# Mutating a nanobody against Norrin

The target is Norrin: MRNHVLAASISVLSLLAIMGDTDSKMDSAFMLDSDPGRCMRHHYVDSISHPLYKCSSKMVLLARCEGHCSQPSRSEPLVSFSTVLKQPFRSTCHCCRPQTSKLKALRLRCSGGMRLTATYRYILSCHCEECSS

The starting nanobody, numbered sequentially along its chain: QVQLVESGGGLVQPGGSLRLSCAASRSITSFYSVGWYRQAPGKERESVASHLPRGILVYADSVKGRFTISRDNAKNTVYLQMNSLKPEDTAVYYCTTYDNRTGESSWGQGTQVTVSS

Computed backbone of the complex, before any changes:
Amino acid sequence: MRNHVLAASISVLSLLAIMGDTDSKMDSAFMLDSDPGRCMRHHYVDSISHPLYKCSSKMVLLARCEGHCSQPSRSEPLVSFSTVLKQPFRSTCHCCRPQTSKLKALRLRCSGGMRLTATYRYILSCHCEECSS
Amino acid sequence: QVQLVESGGGLVQPGGSLRLSCAASRSITSFYSVGWYRQAPGKERESVASHLPRGILVYADSVKGRFTISRDNAKNTVYLQMNSLKPEDTAVYYCTTYDNRTGESSWGQGTQVTVSS
């Protein structure tokens, strides 16, 4: 009985939930740990060497973002009041991308006494964000 | 196959800055690496900066902290920002690409950078 009254109020509260989500289920639903294919950070080991010098390779632990995003993709017609319509559709999609990272460095010793320093981003967290075209 | 055209070289005083550009005739995202080499008179060509896969940047220790490689994939352009220039940075700078599927590298004609007072 109270849930049915809340359901009627939920229509109004759904607007409030969109603006300032007090429904913890919505946040939890988007971060379900039971979806092993969701956008996540994954570790892998690789080696770093220079392609054009003979350098000592260095094994390094790297991270990448991969997985699907639950946000739907959408394409809809663009309405233009210009005589030139450059893009007939507006499309939105979500991509699994790094959210935070830190810079790491390592030294490579190469033939001929050349010393190179490789720098790379080590991914700390991943998230879904709108693709930029 | 790919044509590489460097620009932005010139004469600059010590402590000055230059930005080199390298326009490629096709997409630079198809290459394993893009980068910059230099050759000073009487010296062998040396790697300066390289942009490898996964955002890995490689610098010669002599330029680390002063030079920054970057690229604009939409414009098929590679850049080298050179700050705090020293006379020993005087050289011809070459843009390079490496395609690991064919084993081929490509080189531009070079742009002269001269650092002197």

All structures and binding effects described here are computed predictions, and none has been measured.

## R54G

The R54G mutant, altered in CDR2, scores below the starting design, which remains the template. Binder Arg54 forms a salt bridge with Norrin Asp46, and glycine has no side chain to pair with that negative charge. Losing the bridge is a plausible cause, though the mutant cannot be placed reliably on the target.

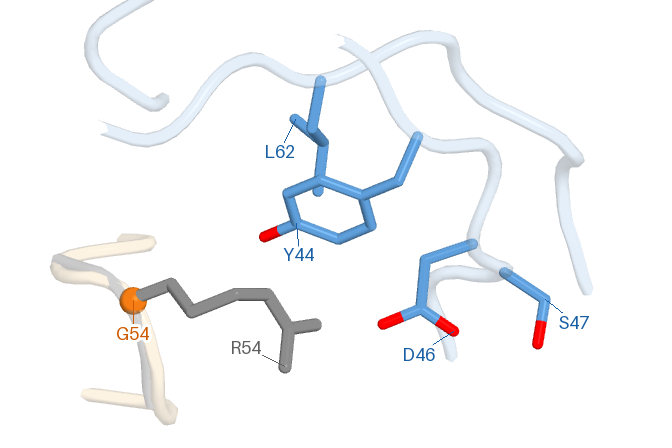
R54G is overlaid on the template's pose, with the old side chain in gray, the new residue in orange, and Norrin Tyr44, Asp46, Ser47 and Leu62 in blue. The close-ups each come from a single predicted structure, whose polar contacts are dashed; the discussion ignores those that don't recur across predictions.

## S50A and Y59F

Together, S50A and Y59F in CDR2 score below the template and are dropped. Binder Ser50 hydrogen-bonds to Norrin His50, while binder Tyr59 pairs its backbone with that of Norrin Thr117. Each mutation removes a hydroxyl. Phenylalanine could still make the backbone bond, casting suspicion on S50A, but the mutant's pose is uncertain and the two effects cannot be separated.

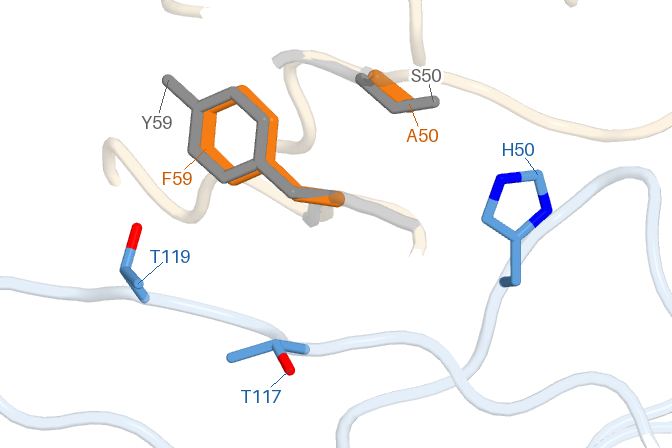
S50A and Y59F are shown with Norrin His50, Thr117 and Thr119.

## Y59M

Y59M scores above the template and is carried forward. Binder Met59 keeps the backbone hydrogen bond to Norrin Thr117, with a flexible side chain in place of an aromatic ring. Nearby, binder Leu57 loses one of its hydrogen bonds to Norrin Thr119. These contacts do not explain the gain.

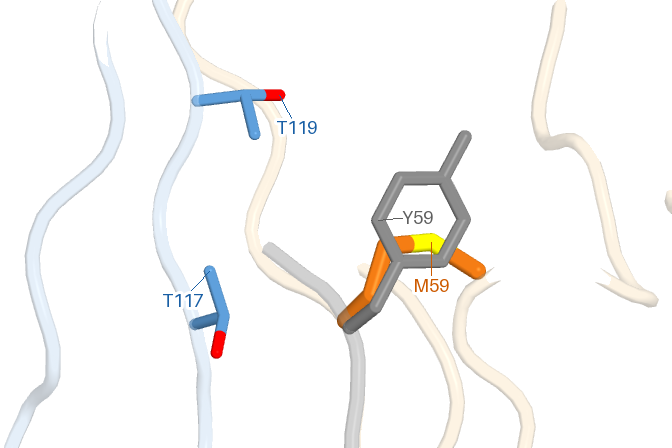
Y59M is shown beside Norrin Thr117 and Thr119.

## N100Y and S105A

With N100Y and S105A in CDR3, the mutant scores above the template and replaces it. Binder Asn100 has no consistent partner, whereas Tyr100 rests against Norrin Pro51, a contact that binder Tyr32 gives up. Binder Ala105 touches Norrin Leu52, as the serine does.

Elsewhere, binder Tyr37 gains a hydrogen bond to the backbone of Norrin Tyr53, and binder Ser50 now packs against Norrin His50. An aromatic ring suits proline and a methyl group suits leucine, so either mutation could be helping.

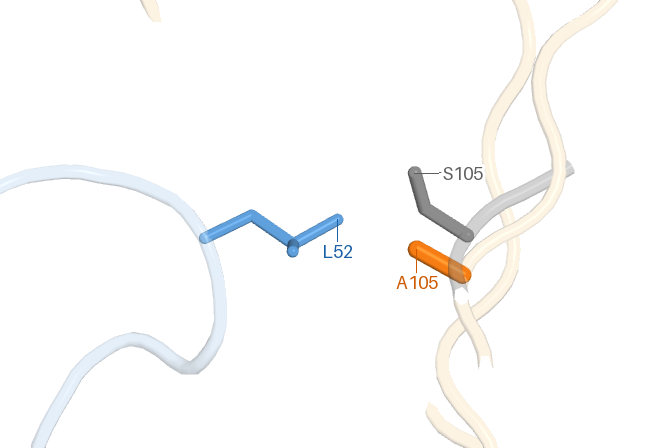
S105A is shown next to Norrin Leu52.

## I56L and Y100R

Combining I56L in CDR2 with Y100R gives a mutant that scores far below the template, and neither is kept. Binder Leu56 retains isoleucine's contact with Norrin Ile48 and also reaches Norrin Ala118 and Tyr120. Binder Arg100, however, finds no stable partner, and binder Tyr32 returns to Norrin Pro51.

Binder Tyr37 loses its contact with Norrin Leu52 and its hydrogen bond to Norrin Tyr53, while binder Ser50 stops packing against Norrin His50. A looser fit along this target loop may outweigh the added contacts, although neither mutation is tested alone.

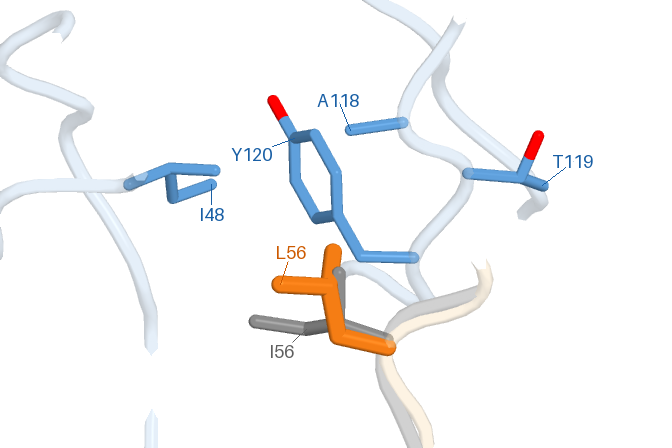
I56L is shown among Norrin Ile48, Ala118, Thr119 and Tyr120.

## L57A and V58T

The CDR2 pair L57A and V58T scores far below the template and is discarded. Binder Leu57 bonds backbone to backbone with Norrin Thr119, and binder Val58 nestles against Norrin His50, Leu116 and Ala118. No dependable pose emerges for the mutant. Threonine may put a hydroxyl into a largely nonpolar site, and alanine may support the strand pairing less well.

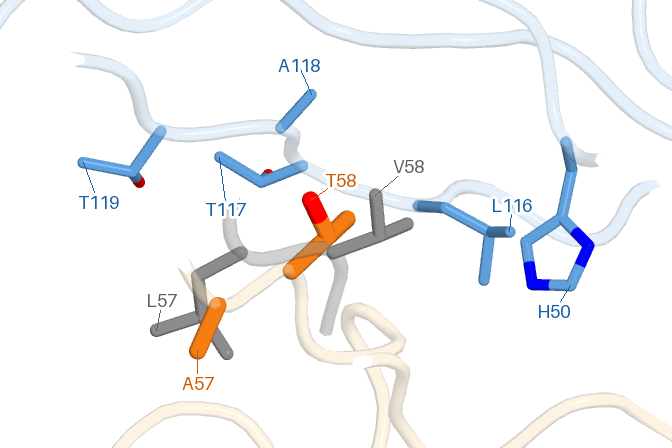
L57A and V58T are overlaid on the template's pose near Norrin His50, Leu116, Ala118 and Thr119.

## S50T

S50T scores about level with the template, which keeps serine. Binder Thr50 preserves both the hydrogen bond and the packing with Norrin His50, consistent with the hydroxyl being the useful feature. Binder Ile56 gains a contact with Norrin Tyr120, while binder Val58 loses one with Norrin His50.

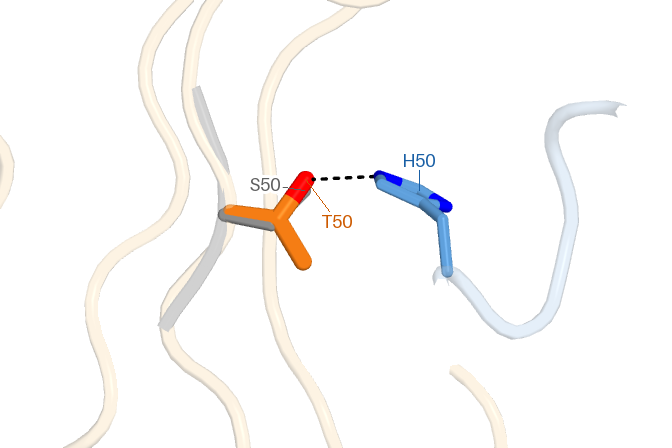
S50T is shown beside Norrin His50.

## R54D

On its own, R54D scores far below the template, so arginine stays. The mutation replaces the positive partner of Norrin Asp46 with another negative charge. The mutant's placement is uncertain, but repulsion in place of a salt bridge would explain a larger setback than glycine causes.

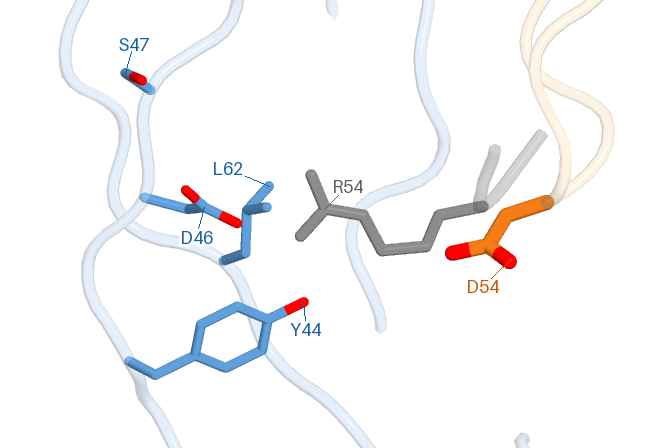
R54D is overlaid on the template's pose near Norrin Tyr44, Asp46, Ser47 and Leu62.

## V58L and Y98F

The mutant carrying V58L and the CDR3 mutation Y98F scores above the template and takes its place. Binder Leu58 meets the same Norrin residues as valine: His50, Leu116 and Ala118. Binder Phe98 likewise keeps tyrosine's contacts with Norrin Pro51 and Leu52. Packing is lost between binder Tyr37 and Norrin Leu52, and between binder Ser50 and Norrin His50.

No new partner accounts for the gain. Leucine may fill its site more fully, or phenylalanine may better suit the nonpolar stretch of loop.

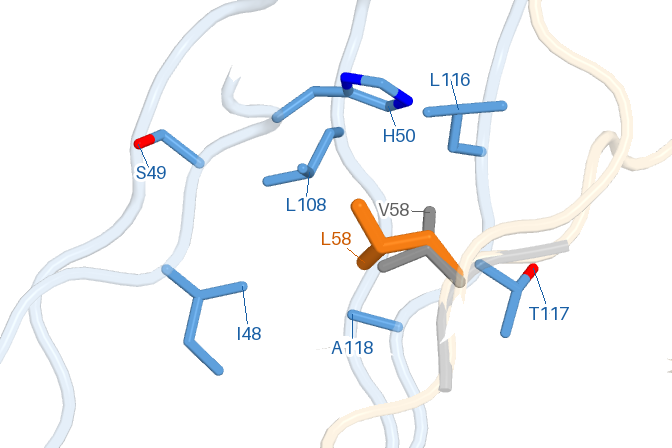
V58L is shown with surrounding Norrin residues, including His50, Leu108, Leu116 and Ala118.

## M59Y and Y100G

M59Y with Y100G scores far below the template, which is unchanged. Binder Met59 pairs with the backbone of Norrin Thr117, and binder Tyr100 covers Norrin Pro51; the mutant's own contacts cannot be assigned with confidence. Restoring tyrosine reverses an earlier favorable mutation, while glycine removes a ring and may loosen CDR3, so both could contribute.

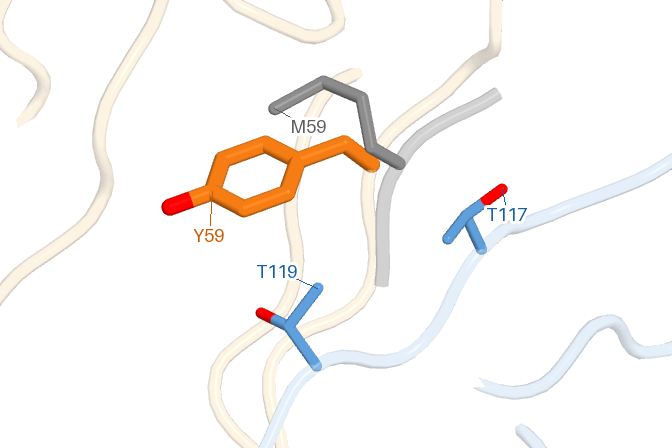
M59Y is shown beside Norrin Thr117 and Thr119.

## R54Q and F98L

R54Q and F98L jointly score below the template and are not retained. In this template, binder Arg54 hydrogen-bonds to Norrin Tyr44 as well as forming the salt bridge with Norrin Asp46. Neutral Gln54 offers only a hydrogen bond to that aspartate.

Binder Leu98 still touches Norrin Pro51 and Leu52, but binder Tyr37 loses both its packing and its hydrogen bond with Norrin Tyr53. The cost could come from the missing charge, the disturbed loop contacts or both.

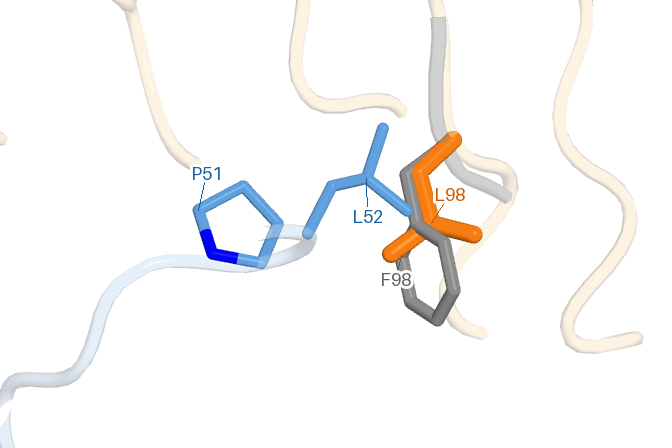
F98L is shown with Norrin Pro51 and Leu52.

## L58S and Y100L

The L58S and Y100L mutant scores far below the template and is set aside. Its pose is unreliable, so any explanation rests on the template's contacts. A small, polar serine would poorly replace binder Leu58 against Norrin His50, Leu116 and Ala118. Binder Leu100 would also lack the flat face that tyrosine presents to Norrin Pro51.

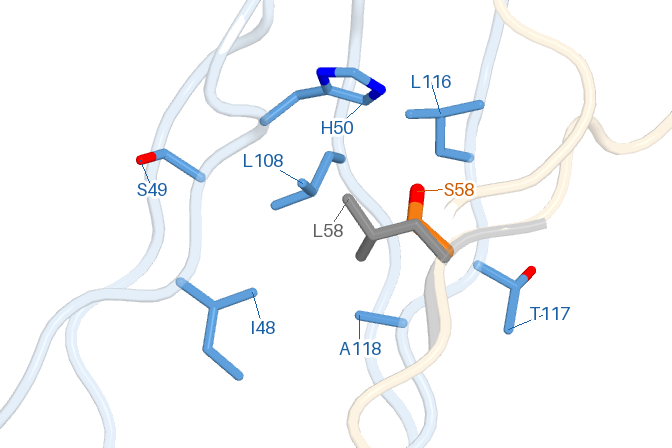
L58S is overlaid on the template's pose among Norrin residues including His50, Leu108, Leu116 and Ala118.

## T97L

T97L in CDR3 scores roughly the same as the template and is not adopted. Binder Thr97 only grazes Norrin Leu52, and Leu97 makes no lasting contact with the target. Extra nonpolar bulk seems to offer little at this peripheral position.

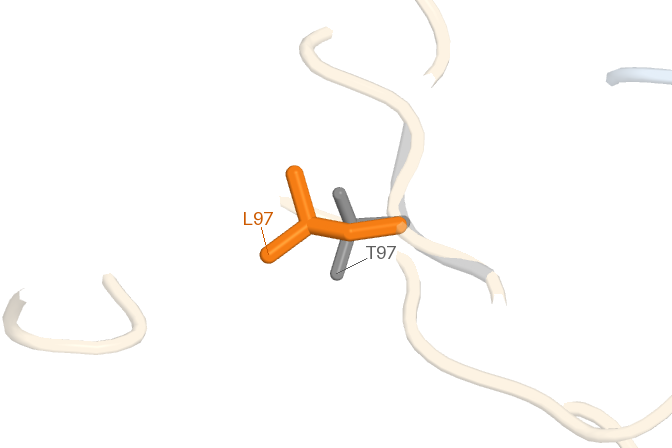
T97L is shown with no Norrin residue close enough to draw.

## R54Y and T96I

Pairing R54Y with T96I in CDR3 yields a mutant that scores below the template, so both are dropped. Binder Tyr54 keeps neither of arginine's links to Norrin Tyr44 and Asp46 and settles on no other partner. Binder position 96 just brushes Norrin Leu52 with either side chain, making the loss of arginine the likelier cause.

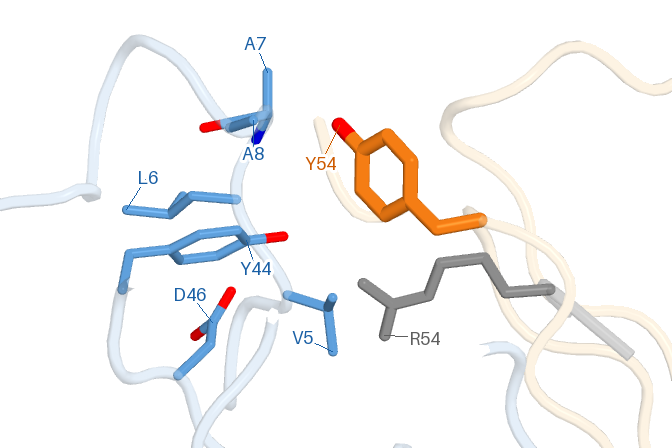
R54Y is shown with Norrin Tyr44, Asp46 and the stretch from Val5 to Ala8.

## R54G and Y100E

R54G plus Y100E scores far below the template, which stands. The mutant has no trustworthy pose. Glycine would forfeit binder Arg54's bonds to Norrin Tyr44 and Asp46, while glutamate would put a charge where binder Tyr100 meets nonpolar Norrin Pro51. The drop exceeds that of R54G alone, suggesting an added cost from Y100E, although the templates differ.

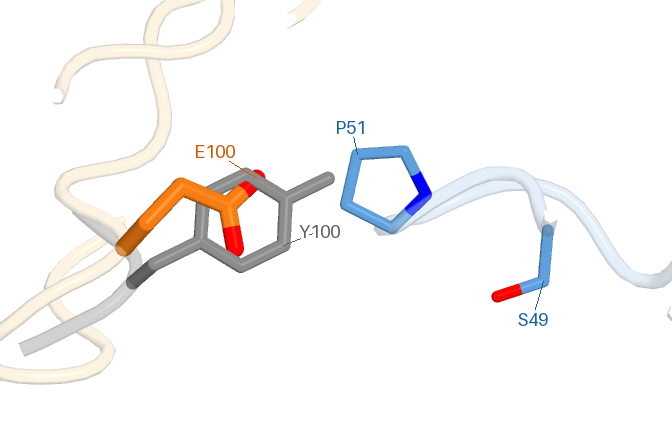
Y100E is overlaid on the template's pose near Norrin Ser49 and Pro51.

## The resulting design

The best design is the template established by V58L and Y98F, which also carries Y59M, N100Y and S105A. It scores far above the starting nanobody, and its interface is predicted with confidence.

Its sequence: QVQLVESGGGLVQPGGSLRLSCAASRSITSFYSVGWYRQAPGKERESVASHLPRGILLMADSVKGRFTISRDNAKNTVYLQMNSLKPEDTAVYYCTTFDYRTGEASWGQGTQVTVSS

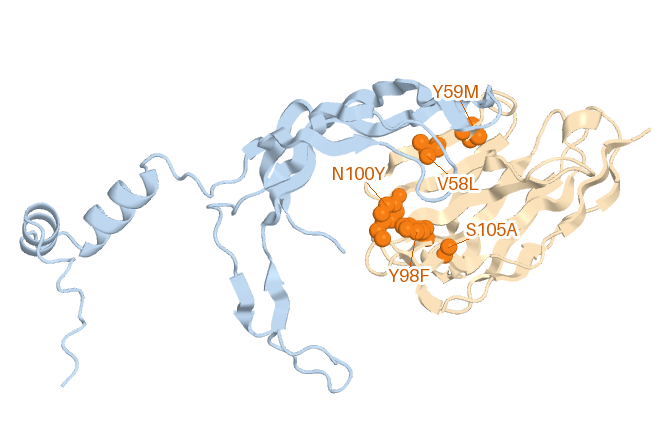
The final complex shows Norrin in pale blue and the nanobody in pale orange, with side chains that differ from the start as orange spheres.

## What Norrin wants from a binder

Along Norrin's strands, the predictions favor backbone pairing supported by nonpolar packing. Binder Leu57 and Met59 pair with Norrin Thr119 and Thr117, with methionine preferred to tyrosine. Binder Ile56 meets Norrin Ile48, and binder Leu58 lies against Norrin His50, Leu116 and Ala118.

Complementary charges flank this pairing. Binder Arg54 is favored opposite Norrin Asp46, as every mutant replacing it scores below its template. Binder Asp61 forms modelled salt bridges with Norrin Arg107 and Arg115, though no mutant tests it.

At Norrin's loop, the predictions favor a small hydroxyl side chain at binder position 50 for Norrin His50. Binder Phe98, Tyr100 and Ala105 cover Norrin Pro51 and Leu52, while the binder's framework Tyr37 holds Norrin Tyr53.

The clearest thing to avoid is a negative charge at binder position 54. The predictions also disfavor polar residues at binder position 58 and loss of the aromatic ring at 100, although both lessons rest on paired mutations.